# Reshaping a minibinder against PhnO

A glutamate on a helix of PhnO, a protein from Cytophagia, sits beside an aspartate and forms an acidic patch in the site considered here. The starting design, a 69-residue minibinder, meets this patch and its surroundings with two helices. All structures and shifts in binding described here are computed predictions, not experimental observations.

Target sequence: MNPSFSIRRAKLEDENAVLGLVDELENRASDPRVFHQIWKEYLGHAHTFVWVVESQENQLVGFLSVIGQNLLHHEGMVYEIQELIVTAACQGNGLGRKLIETLRAELKEKDVKSIEVTSNKRRKEAHAFYEAMGFTNSHEKFTIYF

Starting binder sequence: NRESRREYLRQIRKELRRLRRRLRRLEKQAKRMSGDDPELAKYIRARMKNVQRFMRWLRKQYRKAKQQQ

Computed backbone of the complex, before any changes:
Amino acid sequence: MNPSFSIRRAKLEDENAVLGLVDELENRASDPRVFHQIWKEYLGHAHTFVWVVESQENQLVGFLSVIGQNLLHHEGMVYEIQELIVTAACQGNGLGRKLIETLRAELKEKDVKSIEVTSNKRRKEAHAFYEAMGFTNSHEKFTIYF
Amino acid sequence: NRESRREYLRQIRKELRRLRRRLRRLEKQAKRMSGDDPELAKYIRARMKNVQRFMRWLRKQYRKAKQQQ
């Protein structure tokens, strides 16, 4: 029940598989043209990392994306997790932890001030996961919609 | 163990049901767009192929888990 998985950097051709994972999380069908443009922006951005979880059959079952920015008030680089998704059928196998460990390994030799994530308050299991990974629930998010 | 295996099988069945629903929605969308926006219809059909590939992979995982001790 624990298929062998590997983690690698995402490629442009992973787009449709990653779109499928995003649609699973959001329980909706994404606009593929908008997704295509943003996907290219992610992979073209110098301080963006995207990793995918791949089965032995080359099926993508999860991914992690982070964007790094130098911020004045942090006096340095901060990486924000944008998406961390493991398909429901593969949850409970430590894949989310392995993705976080991959991110931490990538950033180990860089002068990074923090790794941050904003999690929708409806996702209580995600909150417990991030706390177990060492994240602190330290801030409130305020949003204006247009 | 047996309870972990049952839960894993249940999660796969639940995911397959979600994917079947998504595939039906994508099919309707692709049909609507075929005349009006054939390039968008191509993207949607590529998306559908990926969903079908994922469903086949999940069915394989289901069979493997059901046959294991």
């Amino acid at each position: 029940m624990n298929p062998s998985f590997s983690i690698r950097r995402a490629k442009l051709e992973d787009e449709n598989a990653v779109l499928g994972l995003v649609d699973e999380l959001e329980n909706r069908a994404s606009d593929p043209r908008v997704f295509h443009q943003i996907w290219k922006e992610y992979l073209g951005h110098a301080h963006t990392f995207v990793w995918v979880v791949e089965s032995q059959e080359n099926q993508l079952v999860g991914f992690l994306s982070v964007i790094g920015q130098n911020l004045l008030h942090h006096e340095g680089m901060v990486y924000e997790i944008q998406e961390l998704i493991v398909t429901a059928a593969c949850q409970g196998n430590g894949l989310g932890r392995k993705l976080i460990e991959t991110l931490r390994a990538e950033l180990k030799e860089k002068d990074v001030k923090s790794i941050e994530v904003t999690s929708n308050k409806r996702r209580k299991e995600a909150h417990a996961f991030y706390e177990a990974m060492g994240f602190t629930n330290s801030h409130e998010k305020f949003t204006i919609y247009f | 163990n047996r309870e972990s295996r049952r839960e894993y099988l249940r999660q796969i069945r639940k995911e397959l049901r979600r994917l079947r629903r998504r595939l039906r929605r994508l099919e309707k969308q692709a049909k609507r767009m075929s005349g009006d926006d054939p390039e968008l219809a191509k993207y949607i059909r590529a998306r559908m192929k990926n969903v079908q590939r994922f469903m086949r992979w999940l069915r394989k995982q289901y069979r493997k888990a059901k046959q294991q001790q």

The binder's first helix sets Glu15 against target Glu24 and Arg22 against target Asp23. Its second helix runs from target Pro32 and Arg33, past Asp23, to the surface around Val61. Each variant is built from, and compared with, the best design so far, called the incumbent. All changes are in the binder.

## 1. Asp37Ser and Arg53Leu

With Asp37Ser and Arg53Leu, the modelled interface deteriorates, and the starting design stays. Asp37, in the loop between the helices, forms a salt bridge with target Arg33, while Arg53 on the second helix hydrogen-bonds to the backbone of target Asn58. Neither replacement offers the same chemistry, but the variant cannot be placed reliably, so its contacts are unknown.

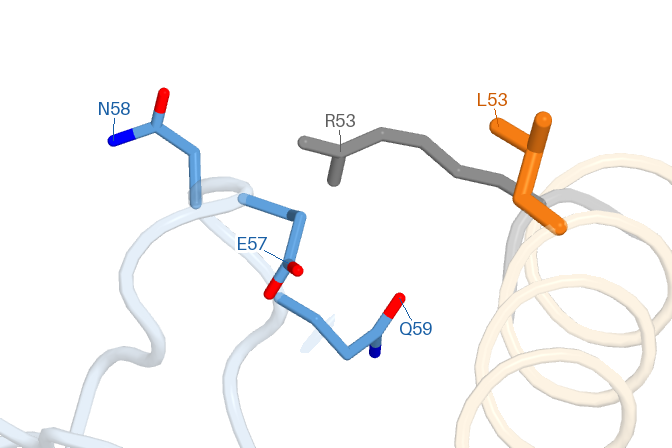
Arg53Leu near target Glu57, Asn58 and Gln59, with the old side chain gray, the new one orange and target residues blue. In every panel, a dashed line is a polar contact in that particular model; the description keeps to bonds found in a majority of the models.

## 2. Arg18Gln, Arg22Trp and Leu40Tyr

Arg18Gln, Arg22Trp and Leu40Tyr are expected to give a stronger binder, and all are carried forward. On the first helix, Arg18 only grazes target Glu24, whereas Gln18 hydrogen-bonds to target Asn27. Trp22 gives up arginine's bond to the backbone of target Asp23 but spreads across Asp23, Glu24, Asn27 and Arg28. On the second helix, Tyr40 keeps leucine's packing against target Pro32 and Arg33 and adds Asp31. Broader coverage plausibly outweighs lost contacts with target Met1 and Phe5, though no single change can be credited.

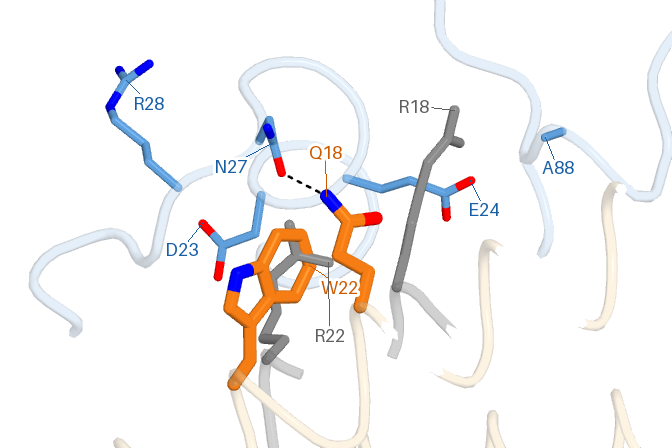
Arg22Trp and Arg18Gln with target Asp23, Glu24, Asn27 and Arg28.

## 3. Glu15Asp, Arg47Phe and Phe54Met

Combining Glu15Asp, Arg47Phe and Phe54Met makes the modelled interface deteriorate sharply. In the incumbent, Glu15 hydrogen-bonds to target Thr87 and the Ala89 backbone, Arg47 pairs with target Asp23, and Phe54 rests on target Gln59 and Thr87. Aspartate shortens the reach, phenylalanine removes a charge and methionine removes a ring. With no dependable arrangement predicted, the cause remains open.

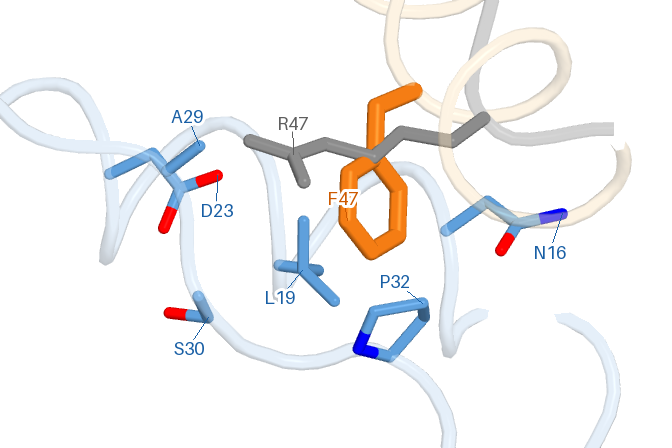
Arg47Phe with target Leu19, Asp23, Ala29 and Ser30.

## 4. Arg47Tyr and Lys60Arg

Arg47Tyr and Lys60Arg, both on the second helix, improve the modelled interface and join the incumbent. Tyr47 replaces the salt bridge to target Asp23 with a hydrogen bond. It stays against target Leu19, leaving Ala29 and Ser30 for Asn16 and Gly20. A ring may suit the flat surface that glycine leaves on a helix. Arg60 only brushes target Glu57, lysine's salt-bridge partner, so the contacts point toward the tyrosine without isolating it.

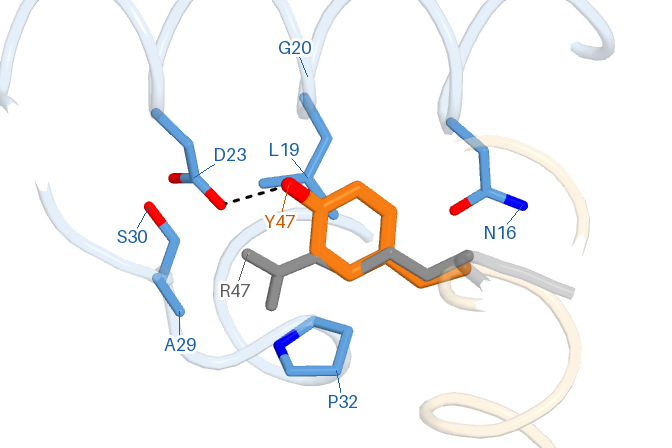
Arg47Tyr with target Asn16, Leu19, Gly20 and Asp23.

## 5. Gln11Ser and Asp37Leu

The variant carrying Gln11Ser and Asp37Leu is expected to be a much weaker binder. Gln11, on the first helix, lies against target Ala88, and Asp37 pairs with target Arg33. Serine may be too short, or leucine ill suited to a polar loop, but the variant's placement is too uncertain to tell.

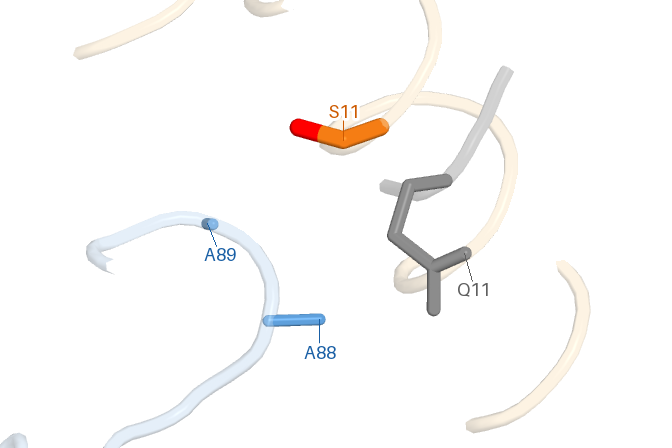
Gln11Ser beside target Ala88 and Ala89.

## 6. Ala46Glu and Phe54Val

After Ala46Glu and Phe54Val on the second helix, the modelled interface deteriorates severely. Ala46 scarcely reaches target Asn16, while Phe54 covers target Gln59 and Thr87. No trustworthy complex emerges. Valine may leave a gap, and glutamate adds negative charge near an already acidic surface.

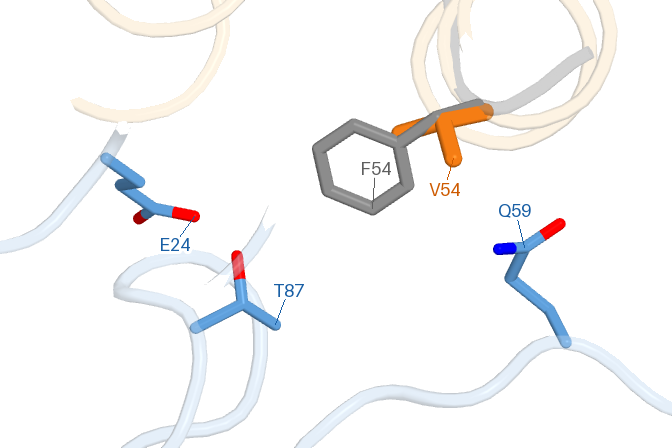
Phe54Val with target Glu24, Gln59 and Thr87.

## 7. Leu19Arg

Leu19Arg alone improves the modelled interface and is kept. The binder's Leu19, on the first helix, has no lasting contact with the target, but arginine reaches Glu24 and forms a salt bridge. Complementing the acidic patch is the likely benefit. Neighbours adjust too: binder Leu26 settles against target Ala29, while binder Glu15 trades its bond to target Thr87 for packing against Glu24 and Ala88.

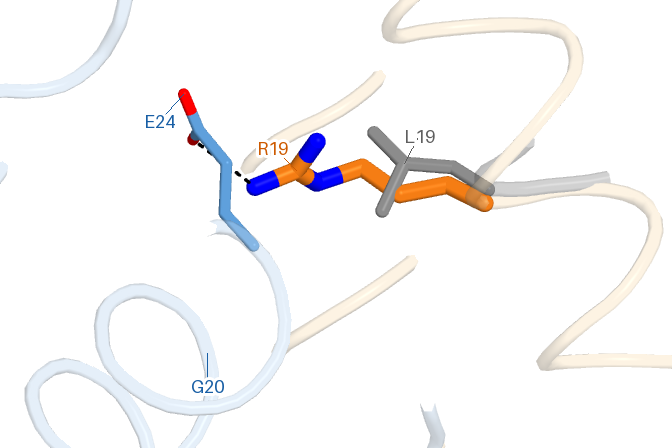
Leu19Arg near target Gly20 and Glu24.

## 8. Gln18Met, Ala46Leu and Phe54Lys

Gln18Met, Ala46Leu and Phe54Lys are expected to yield a weaker binder. Met18 still touches target Asn27 but loses the hydrogen bond, and Leu46, like alanine, hardly meets target Asn16. Lys54 stays against target Gln59 and hydrogen-bonds to Thr87 instead of covering it. That new bond apparently fails to repay the combined losses.

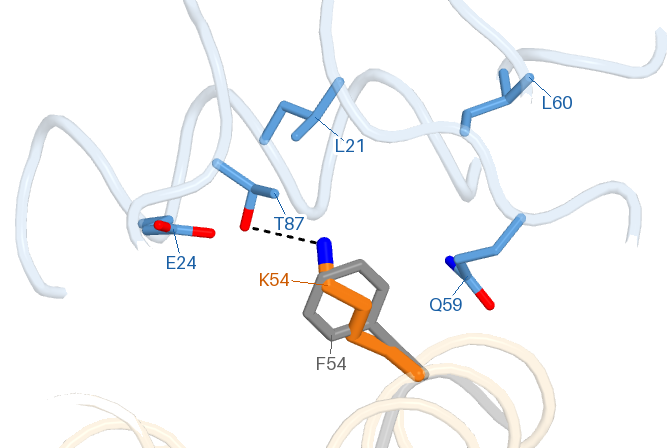
Phe54Lys with target Leu21, Glu24, Gln59, Leu60 and Thr87.

## 9. Trp22Tyr

With the single change Trp22Tyr, the modelled interface deteriorates sharply. Tryptophan here spans target Asp23, Glu24, Arg28 and Ala29. Tyrosine gains a hydrogen bond to Asp23 but covers only Asp23 and Ala29. Binder Gln18 also loses target Asn27, and binder Leu26 loses Ala29. The breadth of the indole ring seems to matter more than an added polar bond.

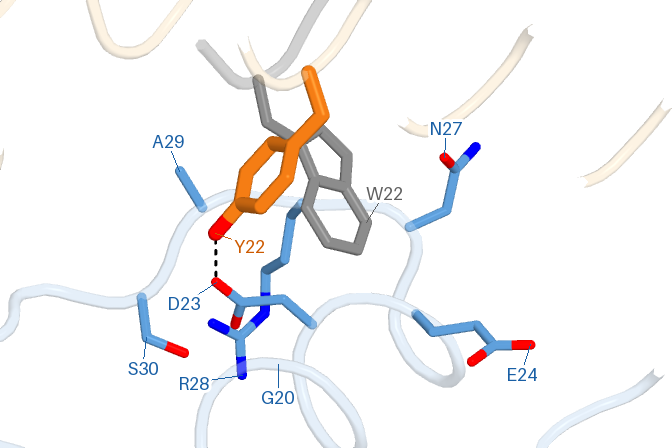
Trp22Tyr with target Asp23, Glu24, Asn27, Arg28 and Ala29.

## 10. Arg60Gly

Arg60Gly leaves the modelled interface about as good as before and is not adopted. In the current incumbent, Arg60 does form a salt bridge with target Glu57, which glycine removes. Meanwhile, binder Trp57 gains packing and a hydrogen bond with target Ser55. Either the bridge is worth little or this gain offsets it.

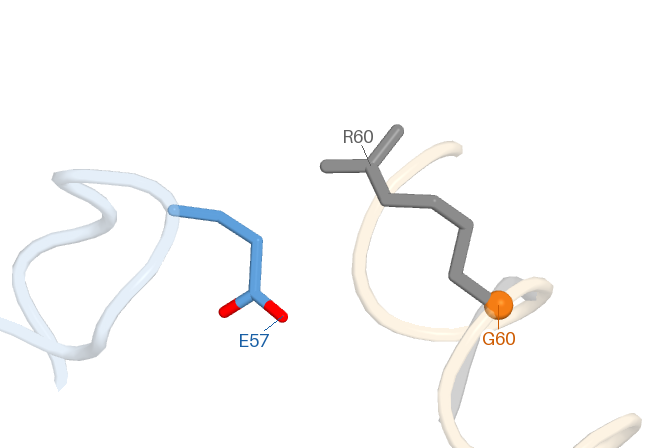
Arg60Gly beside target Glu57.

## 11. Arg19Leu and Met33Val

Arg19Leu with Met33Val is expected to be a far weaker binder. Restoring leucine removes the salt bridge to target Glu24, consistent with the lesson of variant 7. Position 33, on the first helix, makes no persistent target contact with either side chain. Valine is a poorer helix former, however, and may add to the loss.

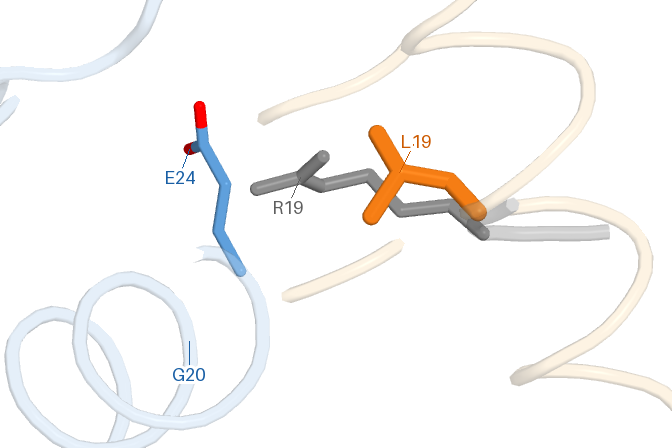
Arg19Leu near target Gly20 and Glu24.

## 12. Leu26Tyr and Tyr47Asp

Under Leu26Tyr and Tyr47Asp, the modelled interface deteriorates greatly. Tyr26 keeps leucine's contact with target Ala29 and adds a hydrogen bond to Asp23. Asp47 retains only target Leu19, giving up Asn16, Gly20, Pro32 and the bond to Asp23. Lost coverage and a carboxylate near the acidic patch are plausible causes, although the two changes are not separated.

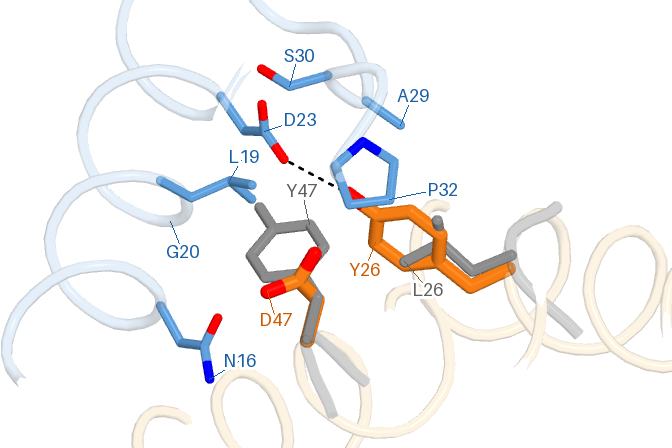
Tyr47Asp and Leu26Tyr with target Asn16, Leu19, Gly20, Asp23 and Ala29.

## 13. Tyr8Val, Leu26Asp and Tyr40Phe

Together, Tyr8Val, Leu26Asp and Tyr40Phe are expected to weaken binding. Early in the first helix, Val8 loses tyrosine's packing and backbone hydrogen bond at target Ala89. Asp26 exchanges contact with target Ala29 for a salt bridge to Arg28. Phe40 lies against target Pro32 and Arg33 but lacks the hydroxyl that bonds to Asp31. The scattered losses appear to outweigh the new charge pair.

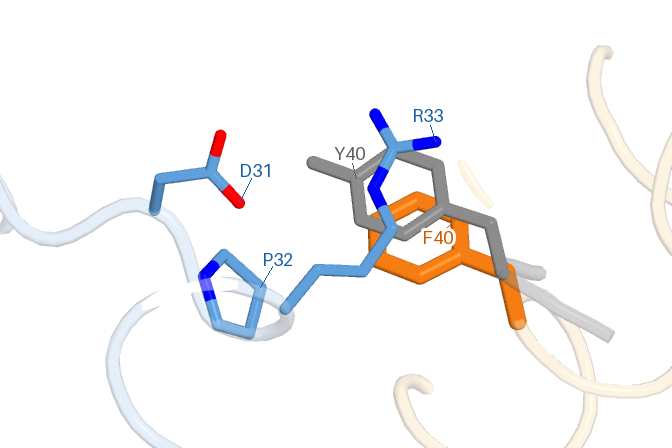
Tyr40Phe with target Asp31, Pro32 and Arg33.

## 14. Glu15Leu and Asn50Ser

With Glu15Leu and Asn50Ser, the modelled interface improves, and this variant becomes the incumbent. Leu15 keeps the packing against target Glu24 and Ala88, adds Ala89, and removes a negative charge from beside Glu24. On the second helix, Asn50 simply rests against target Asn16 and Ala17, whereas Ser50 hydrogen-bonds to their backbone. Relieved repulsion and better polar fit could each contribute.

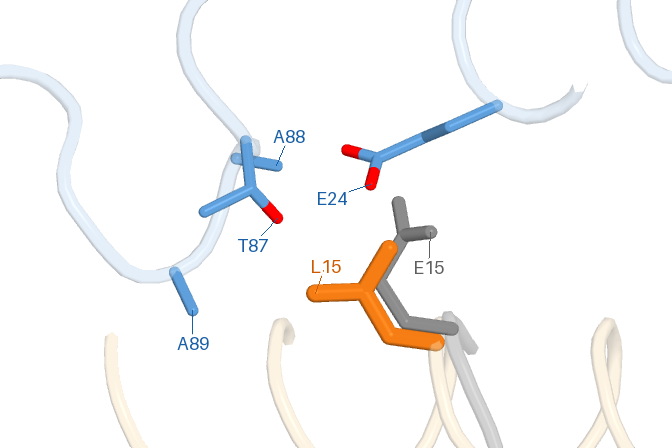
Glu15Leu with target Glu24, Thr87, Ala88 and Ala89.

## 15. Tyr47Ala

The Tyr47Ala variant is expected to be a weaker binder. Alanine just skims target Asn16, losing the ring's packing across Asn16, Leu19 and Gly20 and the hydroxyl's bond to Asp23. This isolates the tyrosine's predicted value, though it does not separate ring from hydroxyl.

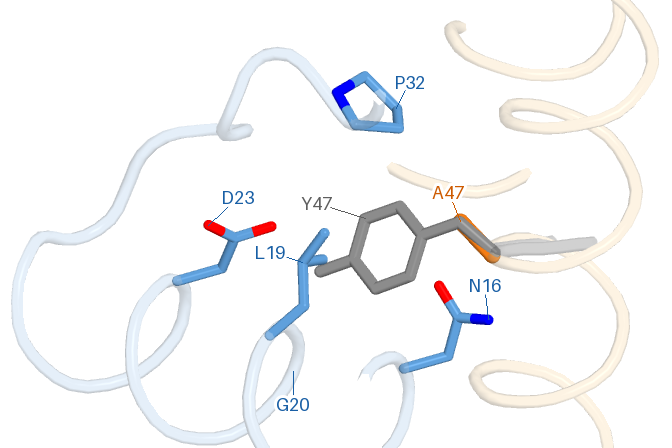
Tyr47Ala with target Asn16, Leu19, Gly20 and Asp23.

## 16. Tyr40Glu and Lys64Ser

Tyr40Glu and Lys64Ser make little difference to predicted binding, so the incumbent stands. Glu40 loses tyrosine's bond to target Asp31 and brings like charges together there, but gains a salt bridge with Arg33. Late in the second helix, Ser64 drops lysine's bridge to target Glu57. Gains and losses may roughly cancel, helped by binder Ile44 and Tyr47 meeting target Pro32.

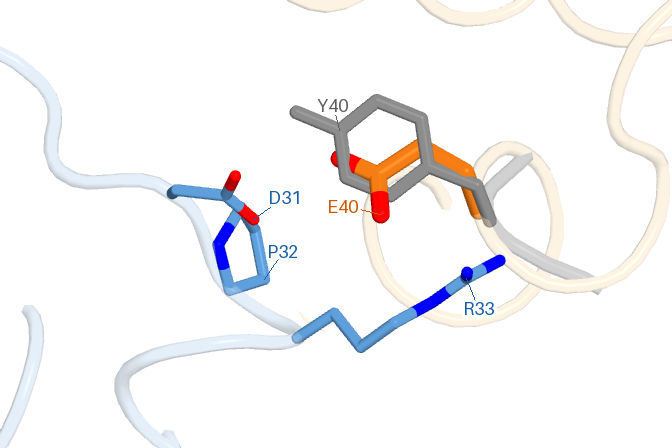
Tyr40Glu with target Asp31, Pro32 and Arg33.

## 17. Asp37Asn and Gln68Tyr

With Asp37Asn and Gln68Tyr, the modelled interface holds level, and neither is retained. Asn37 keeps only a glancing contact with target Arg33. Near the binder's end, Tyr68 grazes target Met1, where glutamine has no stable partner. The Asp37 salt bridge thus looks dispensable here, so its loss alone is a doubtful explanation for variants 1 and 5.

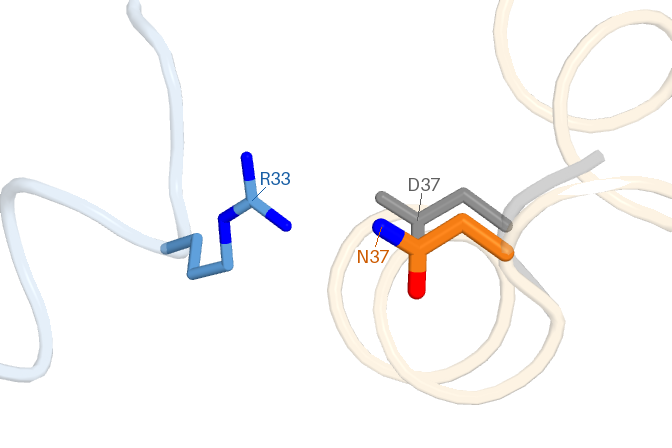
Asp37Asn beside target Arg33.

## 18. Ile12Leu

Ile12Leu, on the first helix, is expected to bind about as well as the incumbent, which remains. Leucine sits more fully against target Ala89 than isoleucine does, and binder Tyr8 gains a hydrogen bond to that residue's backbone. The contacts do not explain why no benefit follows.

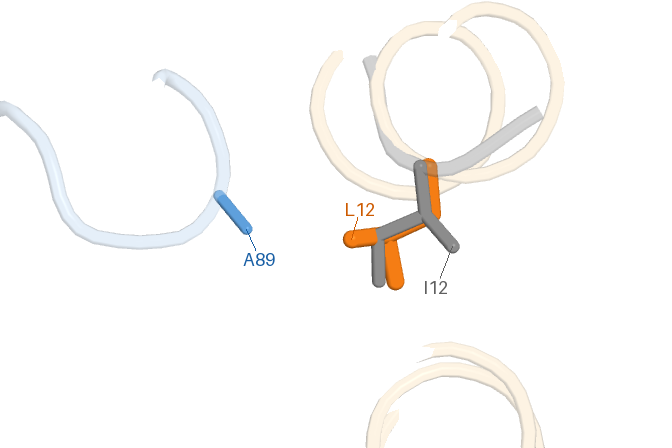
Ile12Leu beside target Ala89.

## The resulting design

Variant 14 is the best overall and is expected to be a much stronger binder than the starting design. It carries Glu15Leu, Arg18Gln, Leu19Arg, Arg22Trp, Leu40Tyr, Arg47Tyr, Asn50Ser and Lys60Arg.

Final binder sequence: NRESRREYLRQIRKLLRQRRRWLRRLEKQAKRMSGDDPEYAKYIRAYMKSVQRFMRWLRRQYRKAKQQQ

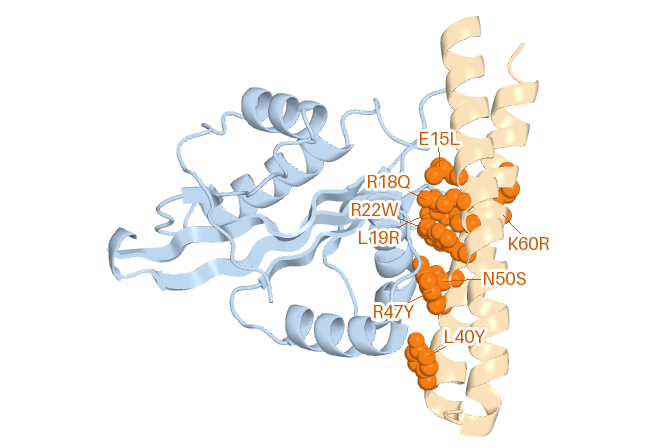
The whole final complex, with the target pale blue, the binder pale orange and side chains that differ from the start as orange spheres.

## What PhnO wants from a binder

The predictions favor broad rings and a positive charge around target Asp23 and Glu24. Single changes support three binder positions: tryptophan at 22 to cover both acids, arginine at 19 to pair with Glu24, and tyrosine at 47 to lie over target Gly20 and bond to Asp23.

Grouped changes suggest a nonpolar side chain at binder position 15, a hydrogen-bonding amide at 18, a small hydroxyl at 50 and phenylalanine at 54. Binder Tyr8 meets target Ala89, Tyr43 covers target Pro32, Arg33 and His36, and Trp57 packs broadly around target Val61 and Cys90, but none is tested alone. Binder positions 12, 40, 60, 64 and 68 tolerate the changes in the level variants, as 37 does asparagine.

The predictions argue against shrinking the rings at 22 and 47 or removing the charge at 19. Less directly, they disfavor replacing Phe54 or placing acids at 15 and 47, beside the acidic patch. At the core positions, a new hydrogen bond is not predicted to make up for lost aromatic coverage.